# Editing an antibody against microsporidian ribosomal protein L35Ae

Target, ribosomal protein L35Ae from Microsporidia: MQEALQNTTIPAVFVSHKRGLDVIHPERALLRINNVNNKETASKYIKNAVLFIYTNKKGETIYNNGVITRVHGNKGVVRAKFERNLCPKAIGQVVLVKLYKLENCQL

Starting antibody Fv: VH: QVQLQQSGPELVKPGASVKISCKASGYTITDHDLSWVKQRPGEGPEWIGRIDLEDDEISSTGKFKDKATLTADKSSNTAYIHLSSLTSEDSAVYFCARNGNEDEFDYWGQGTTLTVSS VL: DIQMTQSPASLSASVGEAVTITCRLSENVDGHLAWYQQKQGKSPQLLVYRASNLAEGVPSRFSGSGSGTQFSLKINSLQPEDFGTYYCQHHDNFPFTFGGGTKLEIK

Predicted starting complex, target first:
Amino acid sequence: MQEALQNTTIPAVFVSHKRGLDVIHPERALLRINNVNNKETASKYIKNAVLFIYTNKKGETIYNNGVITRVHGNKGVVRAKFERNLCPKAIGQVVLVKLYKLENCQL
Amino acid sequence: QVQLQQSGPELVKPGASVKISCKASGYTITDHDLSWVKQRPGEGPEWIGRIDLEDDEISSTGKFKDKATLTADKSSNTAYIHLSSLTSEDSAVYFCARNGNEDEFDYWGQGTTLTVSS
Amino acid sequence: DIQMTQSPASLSASVGEAVTITCRLSENVDGHLAWYQQKQGKSPQLLVYRASNLAEGVPSRFSGSGSGTQFSLKINSLQPEDFGTYYCQHHDNFPFTFGGGTKLEIK
Repeated sequence: MQEALQNTTIPAVFVSHKRGLDVIHPERALLRINNVNNKETASKYIKNAVLFIYTNKKGETIYNNGVITRVHGNKGVVRAKFERNLCPKAIGQVVLVKLYKLENCQL
Repeated sequence: QVQLQQSGPELVKPGASVKISCKASGYTITDHDLSWVKQRPGEGPEWIGRIDLEDDEISSTGKFKDKATLTADKSSNTAYIHLSSLTSEDSAVYFCARNGNEDEFDYWGQGTTLTVSS
Repeated sequence: DIQMTQSPASLSASVGEAVTITCRLSENVDGHLAWYQQKQGKSPQLLVYRASNLAEGVPSRFSGSGSGTQFSLKINSLQPEDFGTYYCQHHDNFPFTFGGGTKLEIK
């Protein structure tokens, strides 16, 4: 499973939550995908599935699914929506970008 | 099918204000910015600005910052442009347009003709 | 602001001919150059984005090319419905600007 995910995903970093109008939007995450530095390349990942895997305080492995919804700016950052909001402590941690798209997905 | 439906033509006097609407349908409106474009008769289009429908962030040219105010009502899927202190130079067709994934304008409203006449 | 110069300003051609319209920019836009067709009294319609990609539903007789600061739109075998005004527009980063237009008329 771990090796299969490494072969079928691209690493990204959770950079921050989306902000606007003095409000943090915790269901909106900004991701930086490895080697994606412009909006042309970033736009190719729109609708790709994403996955954040973490271990909770009970030691259970949690699989938090999401989707890339749009490009953010022109330097390659993307916006993603997750089923569970990412904790601010997860900033800097790896998000896995899957090589397939969630057609007509609206999380 | 993506649709942008604008409000009808406006005839107003100099010094007045007007609010033009653009109702979006057929897509998730927070996934795309919405832009406004001015076109005077016989001239090319001129980009006014855009609103980010996810967080209401606005980007506009300096020429229009004191002339045009961009807003949205996400509950009705409707964006607005408010034009103030109207002069004859503001007479134009105003379009809303959806920003595609790379900011190309892939869908356009039908346009709203504004006539400022004394 | 990126200044955009279209040429020619107007053009007469017959059905079945090929025509080329050019757009020169004051700065490089990383290939983010779009072309629109506008018929009198109508809204513009996207033909090409990112220099050479045809928008959905656009006939293959339209093609875009170019790089750096010079771009072209070519229409092979003109049809009666192709007459109108054509605009280039950069879609790199704010502010977006349009060319002055090329009016294509029937000869």

The site has a basic patch, where target Arg70 and Arg79 on strands and Lys18 and Arg28 in loops meet acidic heavy-chain residues. It also includes a helix bearing Lys39, Glu40 and Ser43, held between heavy-chain CDR-H3 and the light-chain loops.

All structures and outcomes here are computed, and none is measured. Numbering runs sequentially along each chain. Each trial edits the running best, initially the starting antibody, and is compared with it.

## The target helix and the surrounding loops

Trial 1. Should we expect heavy-chain N101V to boost binding?

Prediction: No, expect a steep decline. Asn101 in CDR-H3 rests against target Ile46, and with valine no reliable binding pose emerges. Although valine seems a natural partner for isoleucine, the loop may need asparagine's polar amide or its backbone flexibility.

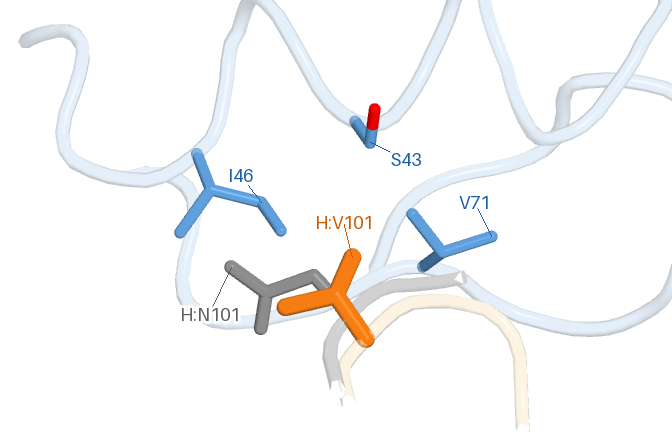
Heavy-chain N101V near target Ser43, Ile46 and Val71, with the old side chain gray, the new one orange and target residues blue. Throughout, dashed lines are the polar contacts of just the one model drawn; only those that persist from model to model count as bonds in the text.

Trial 2. Is the effect of light-chain H32F, D92Y and N93M on affinity positive, negative or null?

Prediction: Strongly negative. His32 in CDR-L1 lies against target Lys39. In CDR-L3, Asp92 makes a backbone hydrogen bond to that lysine, and Asn93 touches target Asn74. The variant has no dependable pose. More hydrophobic groups may suit this polar surface poorly, but no single edit can be blamed.

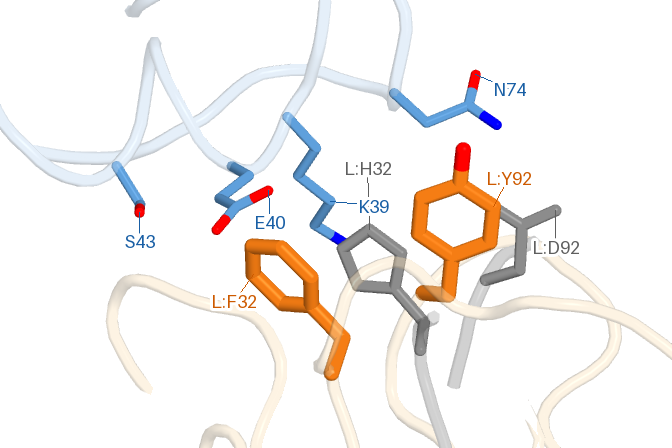
Light-chain H32F and D92Y with target Lys39, Glu40, Ser43 and Asn74.

Trial 3. Would you expect heavy-chain E102S to help this binder engage the target?

Prediction: No, it should hinder engagement. Glu102 in CDR-H3 hydrogen-bonds to target Ser43 and, through its backbone, to target Lys39. With serine the pose becomes uncertain, perhaps because so small a side chain offers the helix little surface.

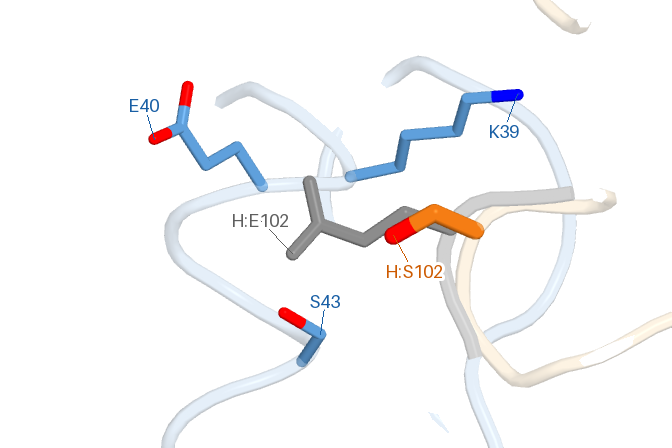
Heavy-chain E102S beside target Lys39, Glu40 and Ser43.

Trial 4. Should we expect heavy-chain D31N and E54M, with light-chain N93K, to boost binding?

Prediction: No, expect a large decline. Asp31 in CDR-H1 only grazes target Thr69 and Arg70, and Asn93 touches target Asn74, while Glu54 in CDR-H2 forms salt bridges with target Arg28 and Arg79. The variant cannot be placed with confidence. Losing those bridges is a plausible cause, though the edits are not tested separately.

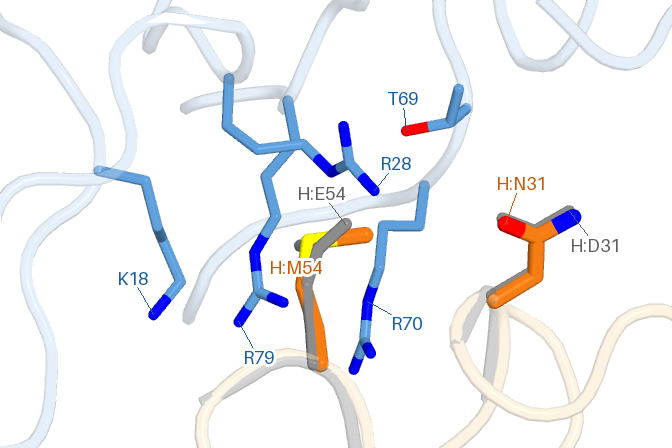
Heavy-chain E54M and D31N, overlaid on the earlier pose, with target Lys18, Arg28, Thr69, Arg70 and Arg79.

Trial 5. Is the effect of light-chain D30E on affinity positive, negative or null?

Prediction: Essentially null. Asp30 in CDR-L1 brushes target Asn38, and the longer glutamate finds no lasting partner, suggesting a peripheral position. The starting antibody remains the running best.

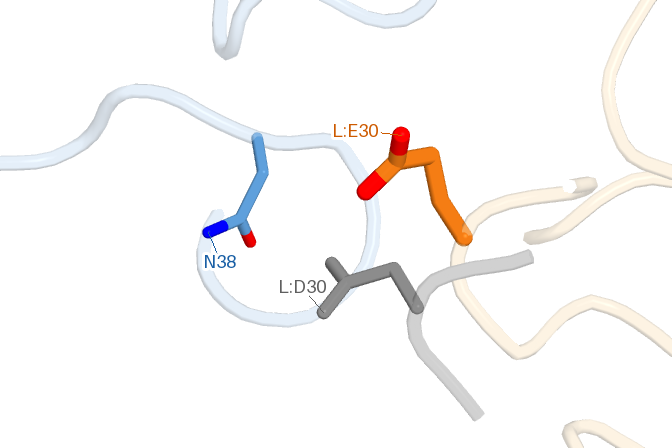
Light-chain D30E near target Asn38.

Trial 6. Would you expect light-chain H32Y to help engage the target?

Prediction: Yes, it should help. Like histidine, tyrosine lies against target Lys39, and it adds a hydrogen bond to the backbone of target Glu40. Its ring can cover the lysine's aliphatic stem while its hydroxyl reaches the main chain, which probably explains the gain. The edit joins the running best.

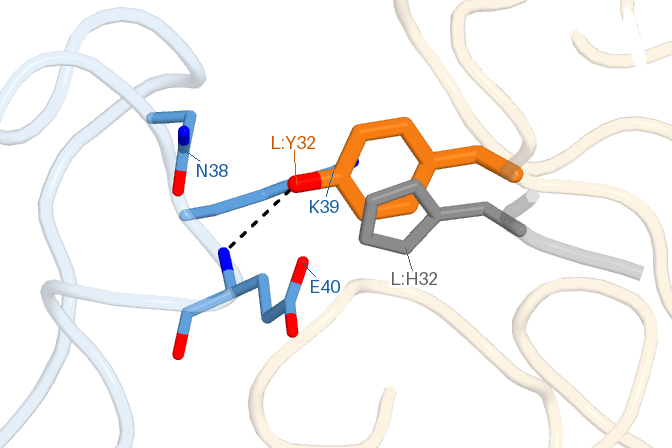
Light-chain H32Y with target Asn38, Lys39 and Glu40.

Trial 7. Should we expect heavy-chain E102T to boost binding?

Prediction: Yes, a boost is likely. Threonine gives up glutamate's contacts with target Glu40 and Ser43, but keeps the backbone hydrogen bond to target Lys39 and now packs against that residue. Light-chain Asp92 and Asn93 also gain hydrogen bonds to target Asn74.

Removing an acid near Glu40 may help, but serine does that too and fares worse, albeit before H32Y is present. Threonine's extra methyl may supply the packing or loop shape that serine lacks. This edit is carried forward.

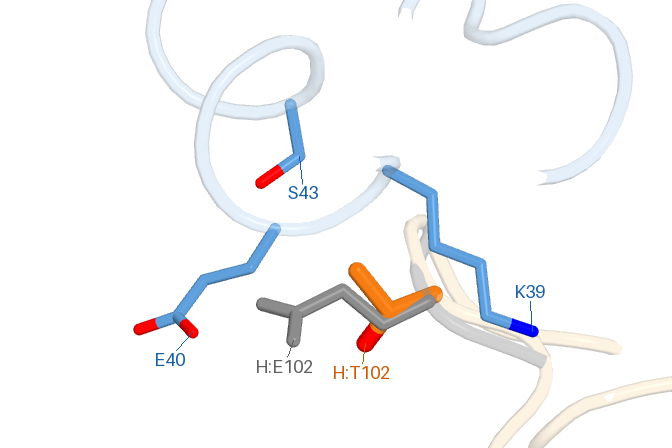
Heavy-chain E102T beside target Lys39, Glu40 and Ser43.

## The basic patch and the rim of the site

Trial 8. Is the effect of heavy-chain D31Y with light-chain R50Y and N93K on affinity positive, negative or null?

Prediction: Positive. Where aspartate hardly reaches the target, Tyr31 settles against target Thr69 and Leu107, and nearby heavy-chain Thr28 gains a hydrogen bond to the backbone of target Gln106. Tyr50 in CDR-L2 stays against target Glu40 but forfeits arginine's salt bridge. Lys93 loses asparagine's hydrogen bond to target Asn74.

The hydrogen bond from light-chain Asp92 to Asn74 also goes, as does a salt bridge from heavy-chain Asp52 to target Lys18. New aromatic packing may outweigh these polar losses, but the credit belongs to the set, and all three edits are kept.

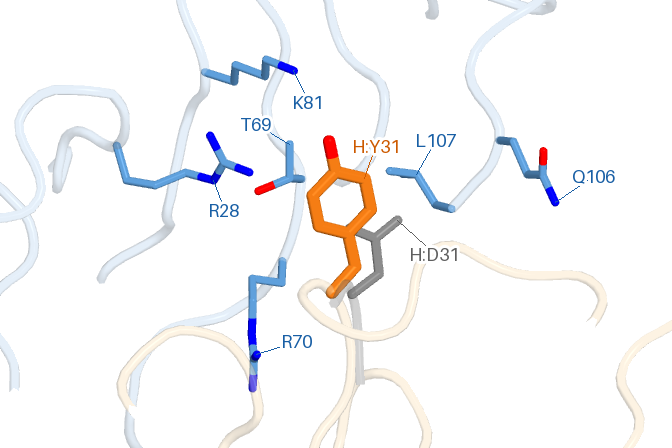
Heavy-chain D31Y among target Arg28, Thr69, Arg70, Lys81, Gln106 and Leu107.

Trial 9. Would you expect heavy-chain D55E to help engage the target?

Prediction: No, engagement seems unaffected. Asp55 in CDR-H2 pairs with target Lys18, whereas glutamate turns to target Arg28 and Arg79. Heavy-chain Glu54 loses its bridge to Arg28, and Thr28 its bond to target Gln106. The acids seem mostly to trade partners, and the edit is not kept.

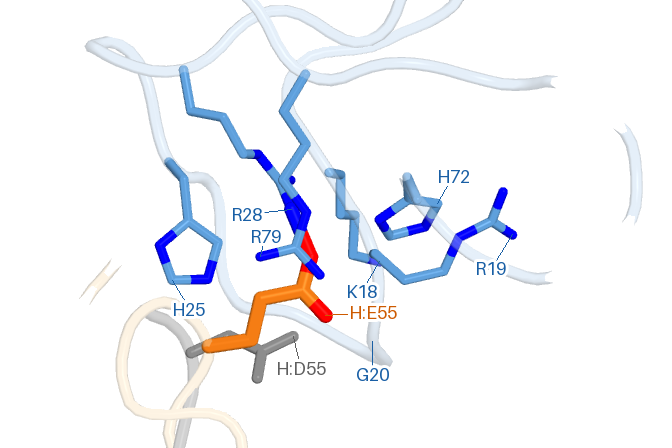
Heavy-chain D55E with target Lys18, His25, Arg28, Arg79 and their neighbors.

Trial 10. Should we expect heavy-chain D52Q to boost binding?

Prediction: No, expect a decline. Asp52 in CDR-H2 forms salt bridges with target Arg70 and Arg79, while neutral glutamine manages only a hydrogen bond to Arg79. Heavy-chain Asp55 also stops packing against target Lys18. A compact negative charge appears to suit these arginines, so Asp52 stays.

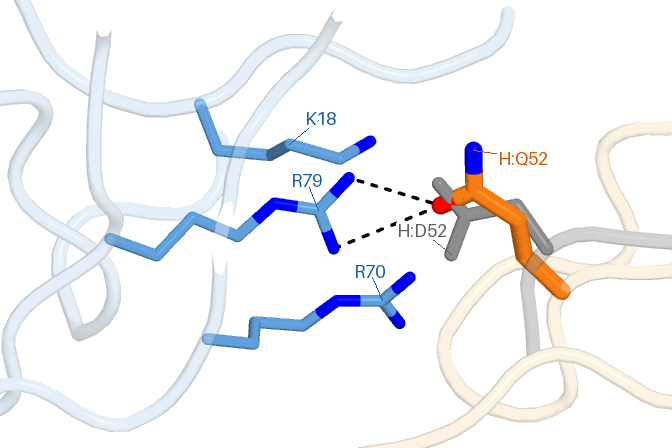
Heavy-chain D52Q with target Lys18, Arg70 and Arg79.

Trial 11. Is the effect of heavy-chain G26L on affinity positive, negative or null?

Prediction: Null. Gly26 in CDR-H1 hydrogen-bonds through its backbone to target Gln106, which leucine merely skims. That bond, near the target's C-terminus, apparently contributes little. The running best is unchanged.

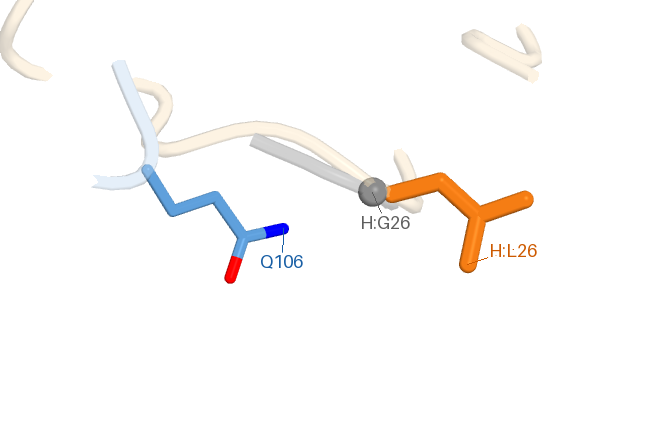
Heavy-chain G26L next to target Gln106.

Trial 12. Would you expect light-chain K93T to help engage the target?

Prediction: No, engagement looks much the same. Threonine sits closer against target Asn74 than lysine does, and heavy-chain Asp55 shifts its packing from target Lys18 to His25. Lys93 is retained, although this tie suggests that lysine itself is not essential to the gain in trial 8.

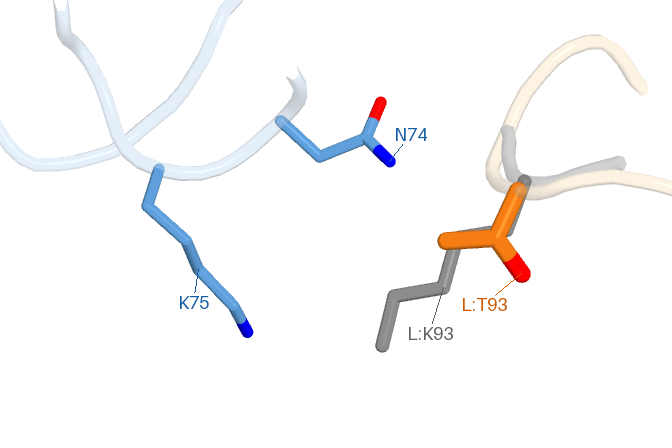
Light-chain K93T near target Asn74 and Lys75.

Trial 13. Should we expect heavy-chain Y31D with light-chain D30N and Y50R to boost binding?

Prediction: No, a decline is likely. Arg50 restores the salt bridge to target Glu40, and heavy-chain Asp52 regains its bridge to target Lys18. However, Asp31 loses tyrosine's packing against target Thr69 and Leu107, and hydrogen bonds from heavy-chain Thr28 to target Gln106 and from light-chain Tyr32 to target Lys39 disappear.

Light-chain position 30 makes no lasting contact either way, so the likelier cause is removing one or both tyrosines. The running best keeps them.

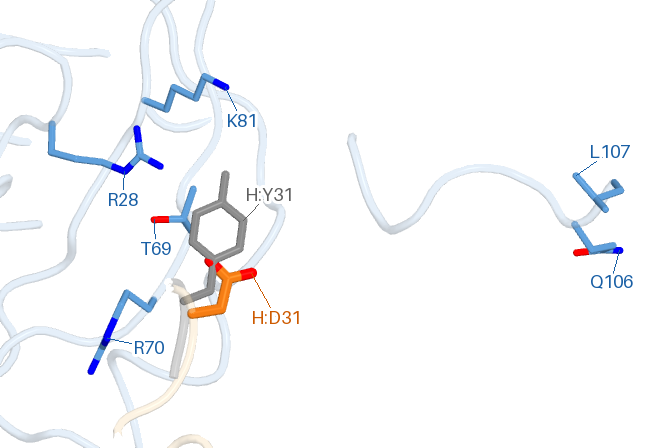
Heavy-chain Y31D among target Arg28, Thr69, Arg70, Lys81, Gln106 and Leu107.

Trial 14. Is the effect of light-chain D92G on affinity positive, negative or null?

Prediction: Null. Position 92 holds target Lys39 through a backbone hydrogen bond, which glycine preserves. The acidic side chain seems dispensable, but removing it brings no gain, so Asp92 remains.

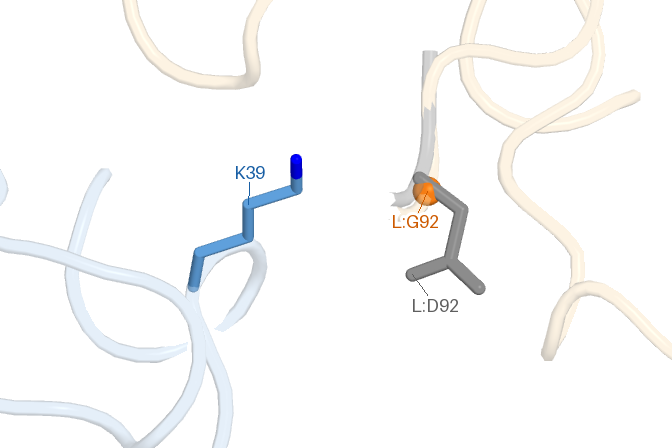
Light-chain D92G beside target Lys39.

Trial 15. Would you expect heavy-chain Y31H to help engage the target?

Prediction: No, engagement should be about equal. Histidine still lies against target Thr69, but contact with target Leu107 is lost, along with the bond from heavy-chain Thr28 to target Gln106. A ring against Thr69 may therefore matter more than reaching the target's tail. Tyr31 stays.

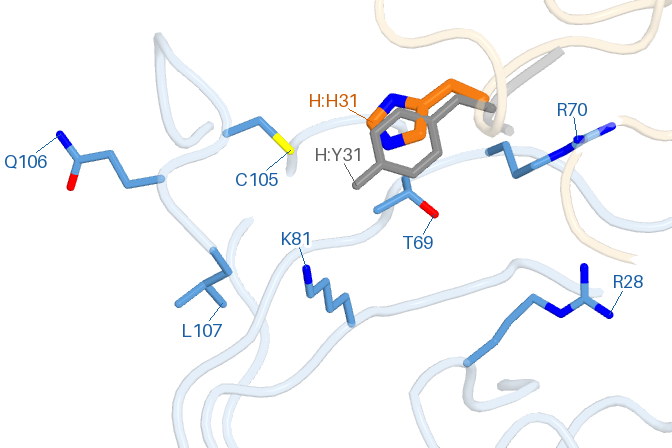
Heavy-chain Y31H with target Thr69, Arg70, Gln106, Leu107 and their neighbors.

## The whole interface

The overall best is the design from trial 8, carrying heavy-chain D31Y and E102T and light-chain H32Y, R50Y and N93K. It is predicted to bind far better than the starting antibody, with a confidently modelled interface.

Its sequence: VH: QVQLQQSGPELVKPGASVKISCKASGYTITYHDLSWVKQRPGEGPEWIGRIDLEDDEISSTGKFKDKATLTADKSSNTAYIHLSSLTSEDSAVYFCARNGNTDEFDYWGQGTTLTVSS VL: DIQMTQSPASLSASVGEAVTITCRLSENVDGYLAWYQQKQGKSPQLLVYYASNLAEGVPSRFSGSGSGTQFSLKINSLQPEDFGTYYCQHHDKFPFTFGGGTKLEIK

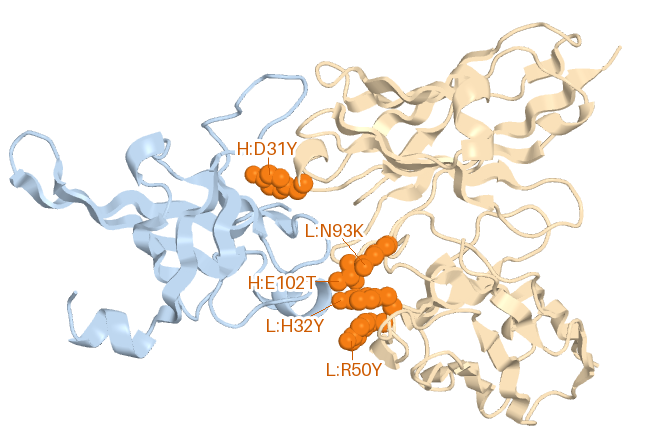
The final complex, with the target pale blue, the binder pale orange and side chains that differ from the start as orange spheres.

At the target's basic patch, the predictions favor keeping the heavy-chain acids: Asp33 and Asp52 facing Arg70, Asp52 and Glu54 facing Arg79, and Glu54 also reaching Arg28. Either aspartate or glutamate serves at heavy-chain 55.

Around target Lys39 and Glu40, they favor tyrosine at light-chain 32 and threonine at heavy-chain 102, alongside the salt bridge from heavy-chain Asp103 and backbone hydrogen bonds from light-chain 91 and 92. A ring at heavy-chain 31 against target Thr69 and tyrosine at light-chain 50 are favored as a pair, their separate shares unresolved. Heavy-chain 26 and light-chain 30, 92 and 93 tolerate the single edits tried.

The predictions argue against neutralizing heavy-chain Asp52, replacing heavy-chain Asn101 with valine, or shrinking heavy-chain 102 to serine. Less certainly, they also disfavor losing the acid at heavy-chain 54 and making several light-chain contacts hydrophobic at once.